Client: The target is a periplasmic protein from Gammaproteobacteria, possibly one domain of a longer chain. The binder is a nanobody. Here are both sequences, numbered sequentially along each chain rather than by an antibody scheme.
Target: MNQSILFPELEQWQAPSSTITFPAMVNGFQVTCAIRQADLQVLAARVGAEEGHQAPLTLFQALRWQLEEYAEREIIDDAYDDQGWVWISACER
Starting binder: QVQLQESGGGLVQPGGSLRLSCAASGTISGLPLMGWYRQAPGKERELVASISQRGKTKYAESVEGRFTISRDNVKNTLYLQMNSLKPEDTAMYYCRDIIGGSWGQGTQVTVSS

Modelled complex:
């Protein structure tokens, strides 16, 4: 099955949940992708992308390619939560 | 944009079975995620089961092992097979294109003890 997956650069910080959300366009439908700040910090540390504290959106933007690739793999695997969101987690294998 | 119409609800005894159908107005094969929700009187709607474009399924804990979601991309129809029904399954059941956001109008399932 062919899937068209595109990532507009429209990431947003969600302060109440300490989460970054960003859209993926999957076959023309907008799917919300998300990562919690804590997971973002862990992923950044694993790849050596960050020393010290940076704003969450700045860190996201530095890791954009890896995060979009992760989200793409989750979408290809149909890994949606109950509301249709796709999560990036530092605990995956 | 996709219109959804449920059918197959009704009155059934505990332990019985029903199969719900959800007819779509258009092609469903490209929809990333579809599902069935239910709403009991006085409660909020809850996800019962979902099925992805590639057939990956997910179930609420309360129905796992008893309910089976499936889809027929030729007939553009989503199904929910409900076995071993309990009075607690009594609710209005709704079909949904979860990503696109469309809802059906619902079909009533009543399990009388």
């Amino acid at each position: 099955m062919n899937q068209s997956i595109l990532f507009p650069e429209l990431e947003q910080w969600q302060a109440p949940s300490s989460t970054i959300t960003f859209p993926a366009m999957v076959n023309g439908f907008q799917v919300t992708c998300a990562i919690r700040q804590a997971d973002l910090q862990v992923l950044a540390a694993r790849v050596g992308a960050e020393e010290g504290h940076q704003a969450p959106l700045t860190l996201f933007q530095a890791l954009r390619w890896q995060l979009e690739e992760y989200a793409e793999r989750e979408i290809i695997d149909d890994a949606y939560d109950d509301q249709g969101w796709v999560w990036i987690s530092a605990c995956e294998r | 944009q996709v219109q959804l119409q449920e059918s197959g609800g009704g009155l059934v005894q505990p332990g019985g079975s029903l199969r719900l159908s959800c007819a779509a107005s258009g092609t469903i094969s490209g929809l990333p995620l579809m599902g069935w929700y239910r709403q009991a009187p006085g409660k909020e709607r809850e996800l019962v089961a979902s099925i992805s474009q590639r057939g990956k399924t997910k179930y609420a804990e309360s129905v796992e092992g008893r309910f089976t979601i499936s889809r027929d991309n030729v007939k553009n129809t989503l199904y929910l097979q409900m076995n071993s029904l309990k009075p607690e399954d009594t609710a209005m059941y709704y079909c949904r294109d979860i990503i696109g956001g469309s809802w059906g109008q619902g079909t009533q399932v009543t399990v009388s003890s």
What does the site look like?

Consultant: It combines a greasy patch with an acidic edge. On the target, V26, F29 and V31 lie on strands, with Y80 on a nearby loop. D78 and D82 supply negative charge, and M1, Q3 and N27 form a more polar corner. In the starting binder, L31, P32 and I99 rest against F29, L33 meets Y80, and Q53, R54, K56 and K58 cover the polar and acidic parts. Everything here, structures and outcomes alike, is computed: a model's scoring of the interface, not a laboratory measurement.

Client: The first round is I99L, in CDR3. What does I99 touch, and how does leucine do?

Consultant: I99 sits against the target's F29, V31 and G84. With leucine, the design comes out behind in the prediction, so I99 stays. The model finds no reliable placement for L99. Both side chains are greasy and similar in size, so the contacts don't explain the loss.

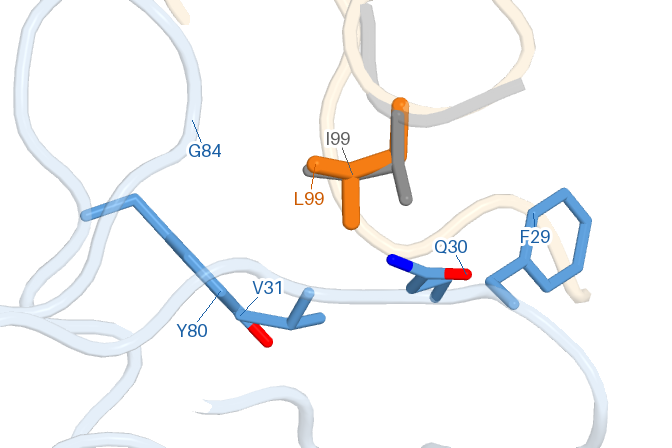
Close-up of I99L, with the old side chain in gray, the new one in orange and target residues F29, Q30, V31, Y80 and G84 in blue. Each close-up shows one of several predicted models, with close polar atoms joined by dashes; only those that persist from model to model count as bonds in the text.

Client: Next, Q53I in CDR2. Q53 touches the target's M1 and hydrogen-bonds to Q3 and N27. What happens with isoleucine?

Consultant: It is a poorer predicted binder, and the working design keeps Q53. I53 has no dependable modelled position. A likely reason is that isoleucine's side chain cannot hydrogen-bond to those polar neighbors.

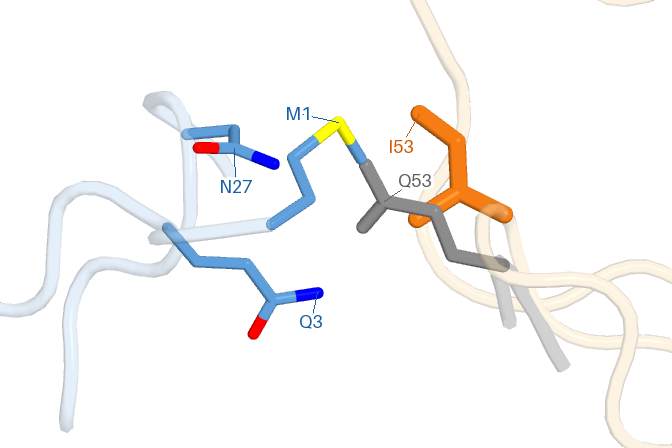
Close-up of Q53I beside target residues M1, Q3 and N27.

Client: Then K56I, also in CDR2. What is K56's role?

Consultant: Its side chain lies along the target's D78. Replacing it with isoleucine is predicted to be very harmful, and the substitution is dropped. I56 is not placed with confidence. Losing a positive charge beside an acidic residue probably contributes.

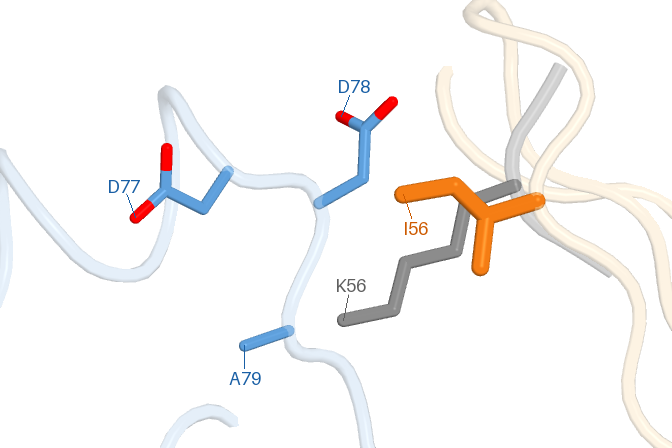
Close-up of K56I beside target residues D77, D78 and A79.

Client: And R54F?

Consultant: R54 is busy. It lies against the target's I76 and D78, its side chain hydrogen-bonds to the backbone of I76, and its own backbone hydrogen-bonds to D78. With phenylalanine the modelled interface deteriorates sharply, so R54 remains. F54 has no trustworthy pose. Phenylalanine offers neither positive charge nor side-chain hydrogen bonds, which plausibly matters here.

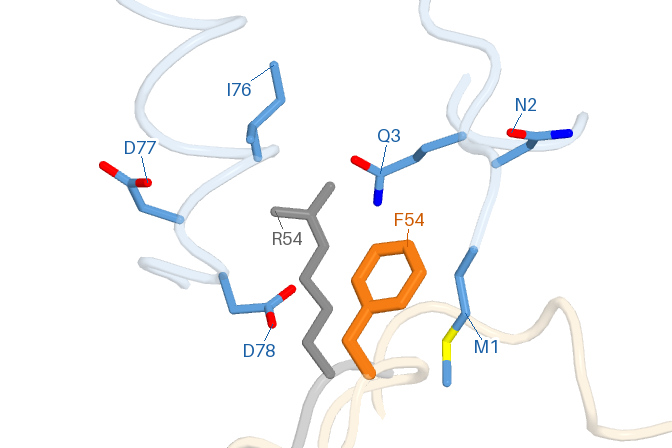
Close-up of R54F beside target residues M1, N2, Q3, I76, D77 and D78.

Client: The next round returns to Q53, the residue that bonds to the target's Q3 and N27, with Q53Y. Tyrosine can at least hydrogen-bond.

Consultant: Even so, it comes out far behind in the prediction, and Q53 is retained. Y53 cannot be positioned reliably. Tyrosine is much bulkier than glutamine and lacks its amide, so a polar group alone may not be enough here.

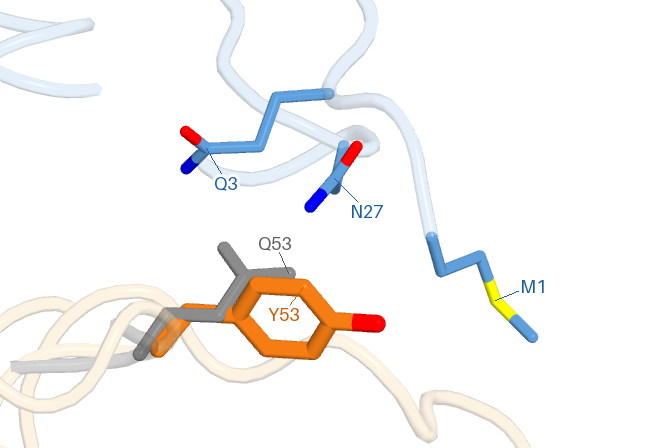
Close-up of Q53Y beside target residues M1, Q3 and N27.

Client: What about S29E in CDR1?

Consultant: S29 only grazes the target's M1. The substitution is predicted to be harmless, leaving the score about level, but it isn't carried forward. E29 makes no lasting contact with the target, which fits a position at the margin of the interface.

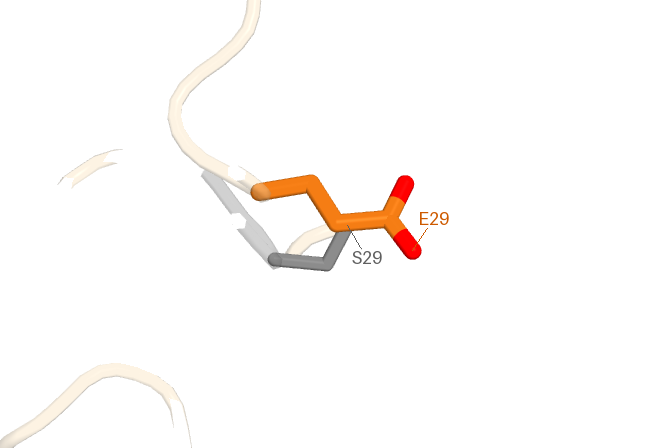
Close-up of S29E, where no target residue is close enough to be drawn.

Client: K56E puts the opposite charge where K56 meets the target's D78. How does that fare?

Consultant: It is predicted to diminish binding greatly, so the working design still has K56. The model offers no firm position for E56. Negative charge facing negative charge would be expected to repel, and isoleucine's poor result here also fits a need for lysine's positive charge.

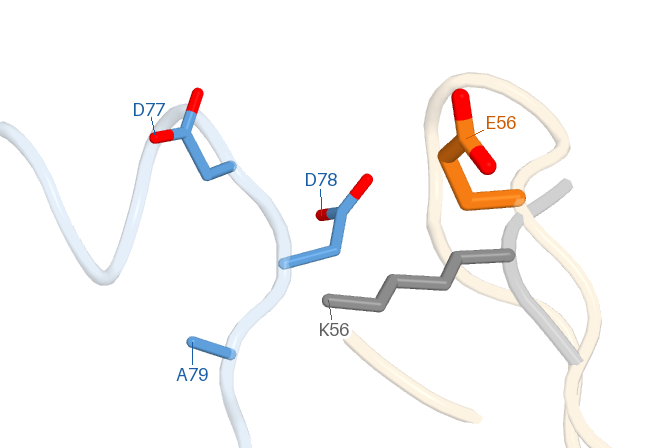
Close-up of K56E beside target residues D77, D78 and A79.

Client: Now R54W. Could a larger aromatic ring replace R54's contacts with the target's I76 and D78?

Consultant: Not according to the model: it is a far poorer predicted binder, and R54 stays. W54's placement is uncertain. As with phenylalanine, the positive charge near D78 is gone, and the extra ring doesn't appear to compensate.

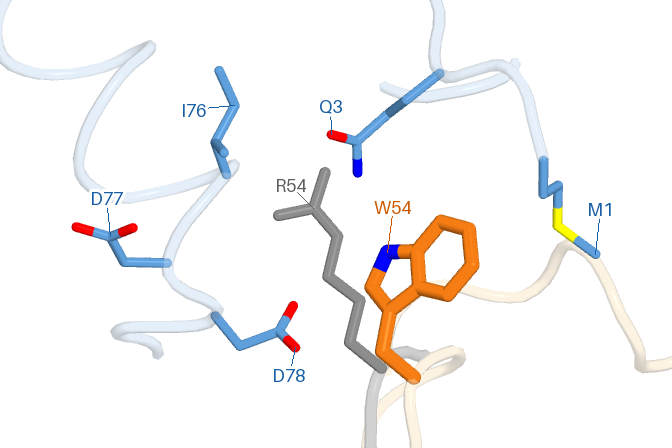
Close-up of R54W beside target residues M1, Q3, I76, D77 and D78.

Client: P32I is next, in CDR1. P32 rests against the target's F29.

Consultant: The prediction barely moves, and P32 is kept. I32 leans on the target's V26 and Y80 instead, while the binder's Q53 loses its hydrogen bond to N27. One greasy side chain replaces another, so new contacts may roughly offset the lost ones.

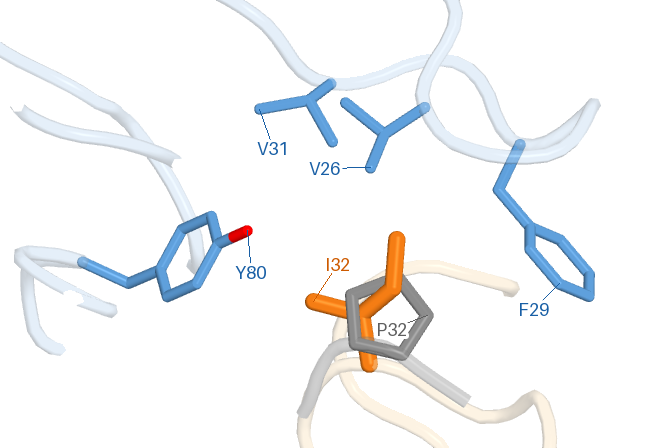
Close-up of P32I beside target residues V26, F29, V31 and Y80.

Client: G100I adds a side chain in CDR3. Does G100 do much?

Consultant: It makes only a slight contact with the target's F29. Yet isoleucine is predicted to be severely harmful, and the working design keeps the glycine. I100 has no settled pose. Glycine has no side chain, so there may be little room for a bulky one.

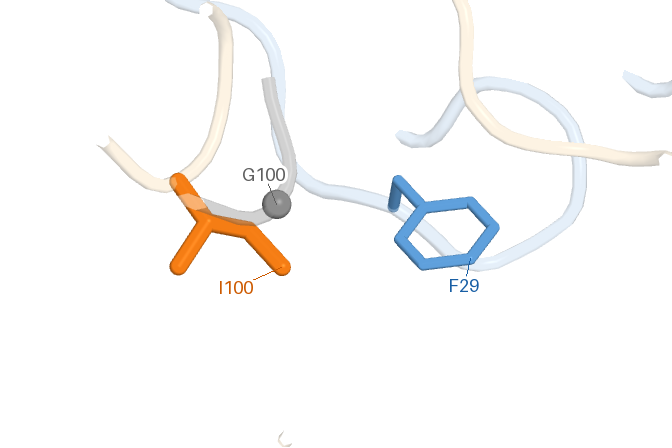
Close-up of G100I beside target residue F29.

Client: R54Y is another aromatic at the position that contacts the target's I76 and D78, this time with a hydroxyl.

Consultant: The modelled interface deteriorates badly again, and R54 is retained. Y54 isn't confidently placed either. The hydroxyl restores some polarity but not the positive charge, the feature all three aromatic replacements lack.

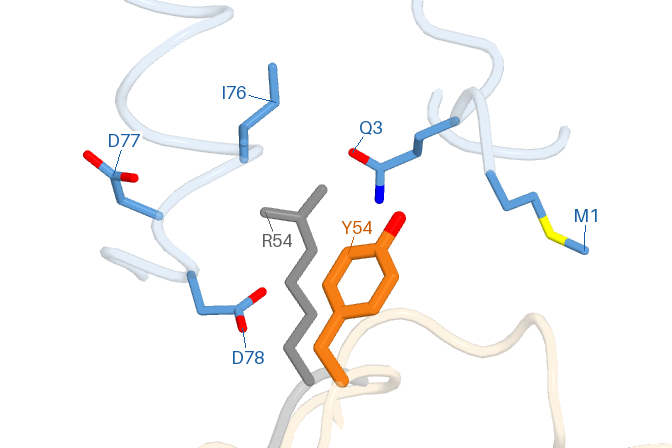
Close-up of R54Y beside target residues M1, Q3, I76, D77 and D78.

Client: Back to CDR3 with I99H. That swaps a greasy residue touching the target's F29, V31 and G84 for a polar ring.

Consultant: It is predicted to boost binding strongly, and H99 enters the working design. H99 reaches V31, Y80 and G84, and its side chain hydrogen-bonds to the backbone of G84. That bond, which isoleucine's side chain cannot make, is a plausible source of the gain.

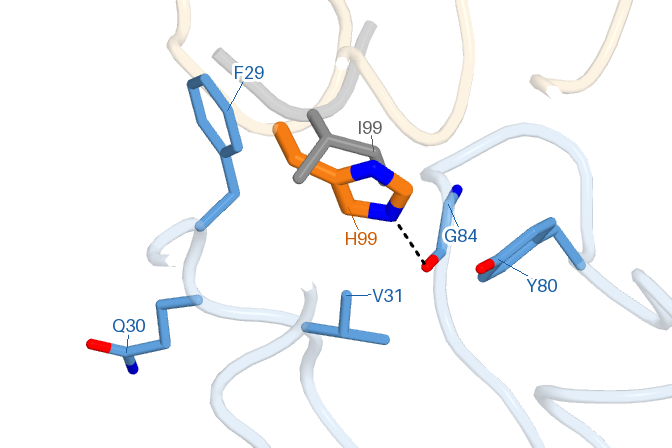
Close-up of I99H beside target residues F29, Q30, V31, Y80 and G84.

Client: With H99 in place, the next substitution is L31Y in CDR1, where L31 meets the target's F29.

Consultant: This comes out ahead in the prediction, so Y31 joins H99. Y31 still lies against F29, now as one aromatic ring near another, which may suit the spot better. Elsewhere in the binder, H99 now touches F29 too, and R54's backbone gains a hydrogen bond to D78.

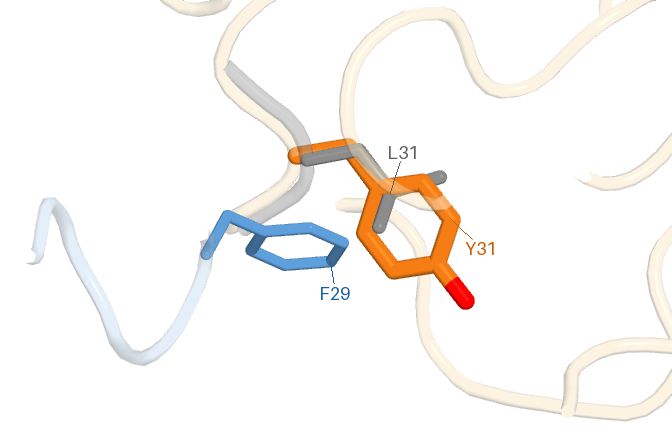
Close-up of L31Y beside target residue F29.

Client: Would tyrosine also suit L33, which rests against the target's Y80?

Consultant: L33Y is a much poorer predicted binder than the working design, and L33 stays. The model is unsure where Y33 goes. Tyrosine is larger and more polar than leucine, and either difference could be the problem.

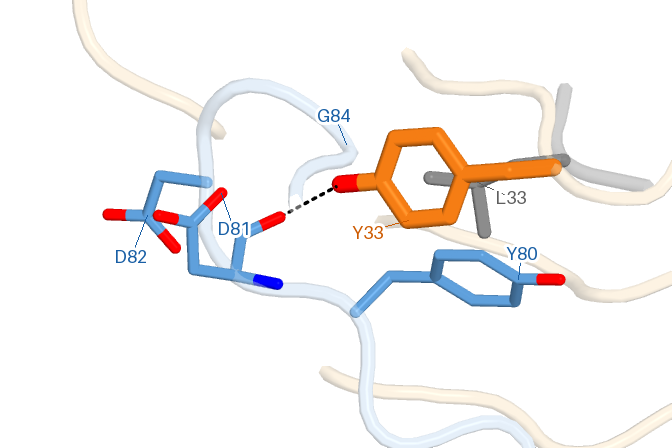
Close-up of L33Y beside target residues Y80, D81, D82 and G84.

Client: S52G removes a side chain in CDR2. S52 touches the target's D78 and hydrogen-bonds to it.

Consultant: Despite that, the modelled interface improves, and G52 is carried forward. G52 itself barely reaches D78. The backbones of Q53 and G55 gain hydrogen bonds to D78, and Q53 also touches Q3, while R54 gives up a hydrogen bond to Q3 and a salt bridge with D78. Perhaps the smaller residue lets the loop sit closer, with the gains outweighing the losses.

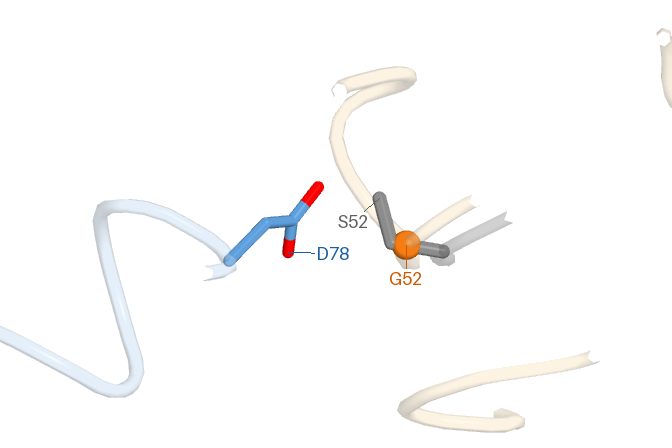
Close-up of S52G beside target residue D78.

Client: L33F tries an aromatic without the hydroxyl, again where L33 meets the target's Y80. Does that help?

Consultant: It falls far behind in the prediction, and L33 is kept. F33 does touch Y80 and G84, and there are gains elsewhere: P32 meets V31, I98 meets F29, and Y37 hydrogen-bonds to the backbone of D82. But H99 loses V31, Y80 and its bond to G84's backbone. The larger ring may crowd out H99.

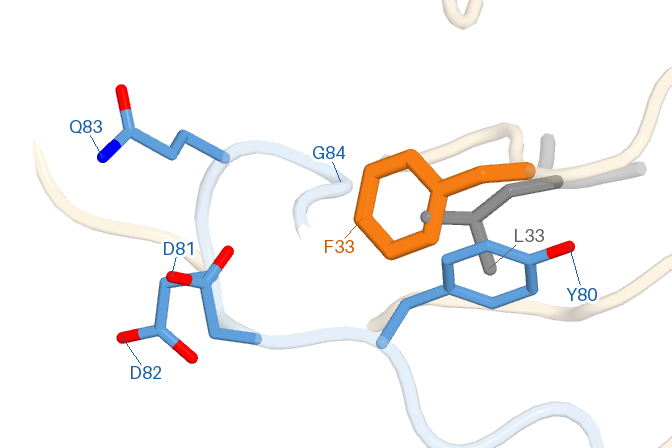
Close-up of L33F beside target residues Y80, D81, D82, Q83 and G84.

Client: And L33R, with positive charge near the target's Y80 and its acidic neighbors?

Consultant: That is predicted to be very harmful, so L33 remains. R33 gets no convincing pose. A long, charged side chain probably suits this greasy contact poorly, even with acids nearby.

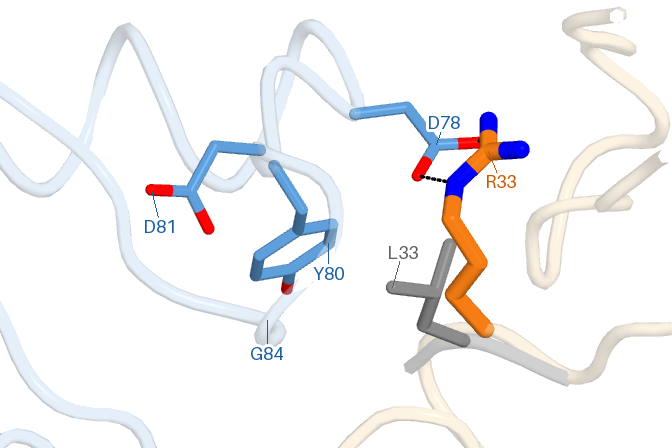
Close-up of L33R beside target residues D78, Y80, D81 and G84.

Client: Which design stands at the end?

Consultant: The one carrying I99H, L31Y and S52G, predicted to be far better than the start.
Final binder: QVQLQESGGGLVQPGGSLRLSCAASGTISGYPLMGWYRQAPGKERELVASIGQRGKTKYAESVEGRFTISRDNVKNTLYLQMNSLKPEDTAMYYCRDIHGGSWGQGTQVTVSS

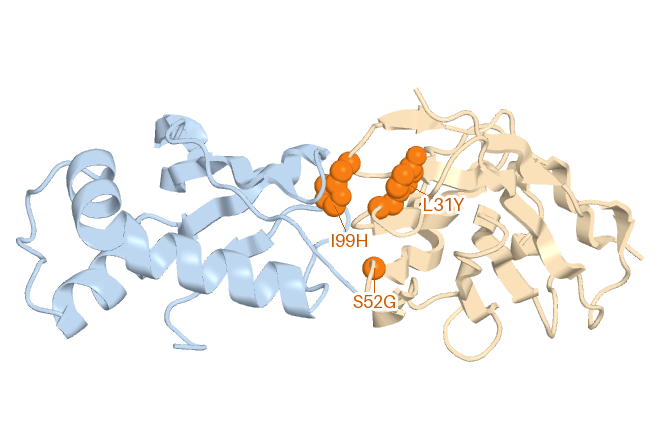
The whole final complex, with the target in pale blue, the binder in pale orange and the side chains that differ from the start as orange spheres.

Client: So what does this target want from a binder?

Consultant: The predictions favor matching each part of the site. Against the acidic edge, keep positive charge: R54 and K56 by D78, where no tested replacement holds up. K58 forms a salt bridge with D82, though no round tests it. At the polar corner, Q53 outperforms both isoleucine and tyrosine.

Over the greasy patch, position 31 favors tyrosine over leucine against F29. Position 33 favors leucine, since larger tyrosine, phenylalanine and arginine all fall far behind. Position 99 favors histidine, which can bond to G84's backbone; isoleucine is weaker in the model and leucine weaker still.

Small residues matter too. Glycine is preferred to serine at 52, and G100 should not be swapped for isoleucine. Positions 29 and 32 look more forgiving, at least to the single change tried at each. Above all, avoid losing charge beside D78 or adding bulk at 33. Whether the final design truly binds remains unknown.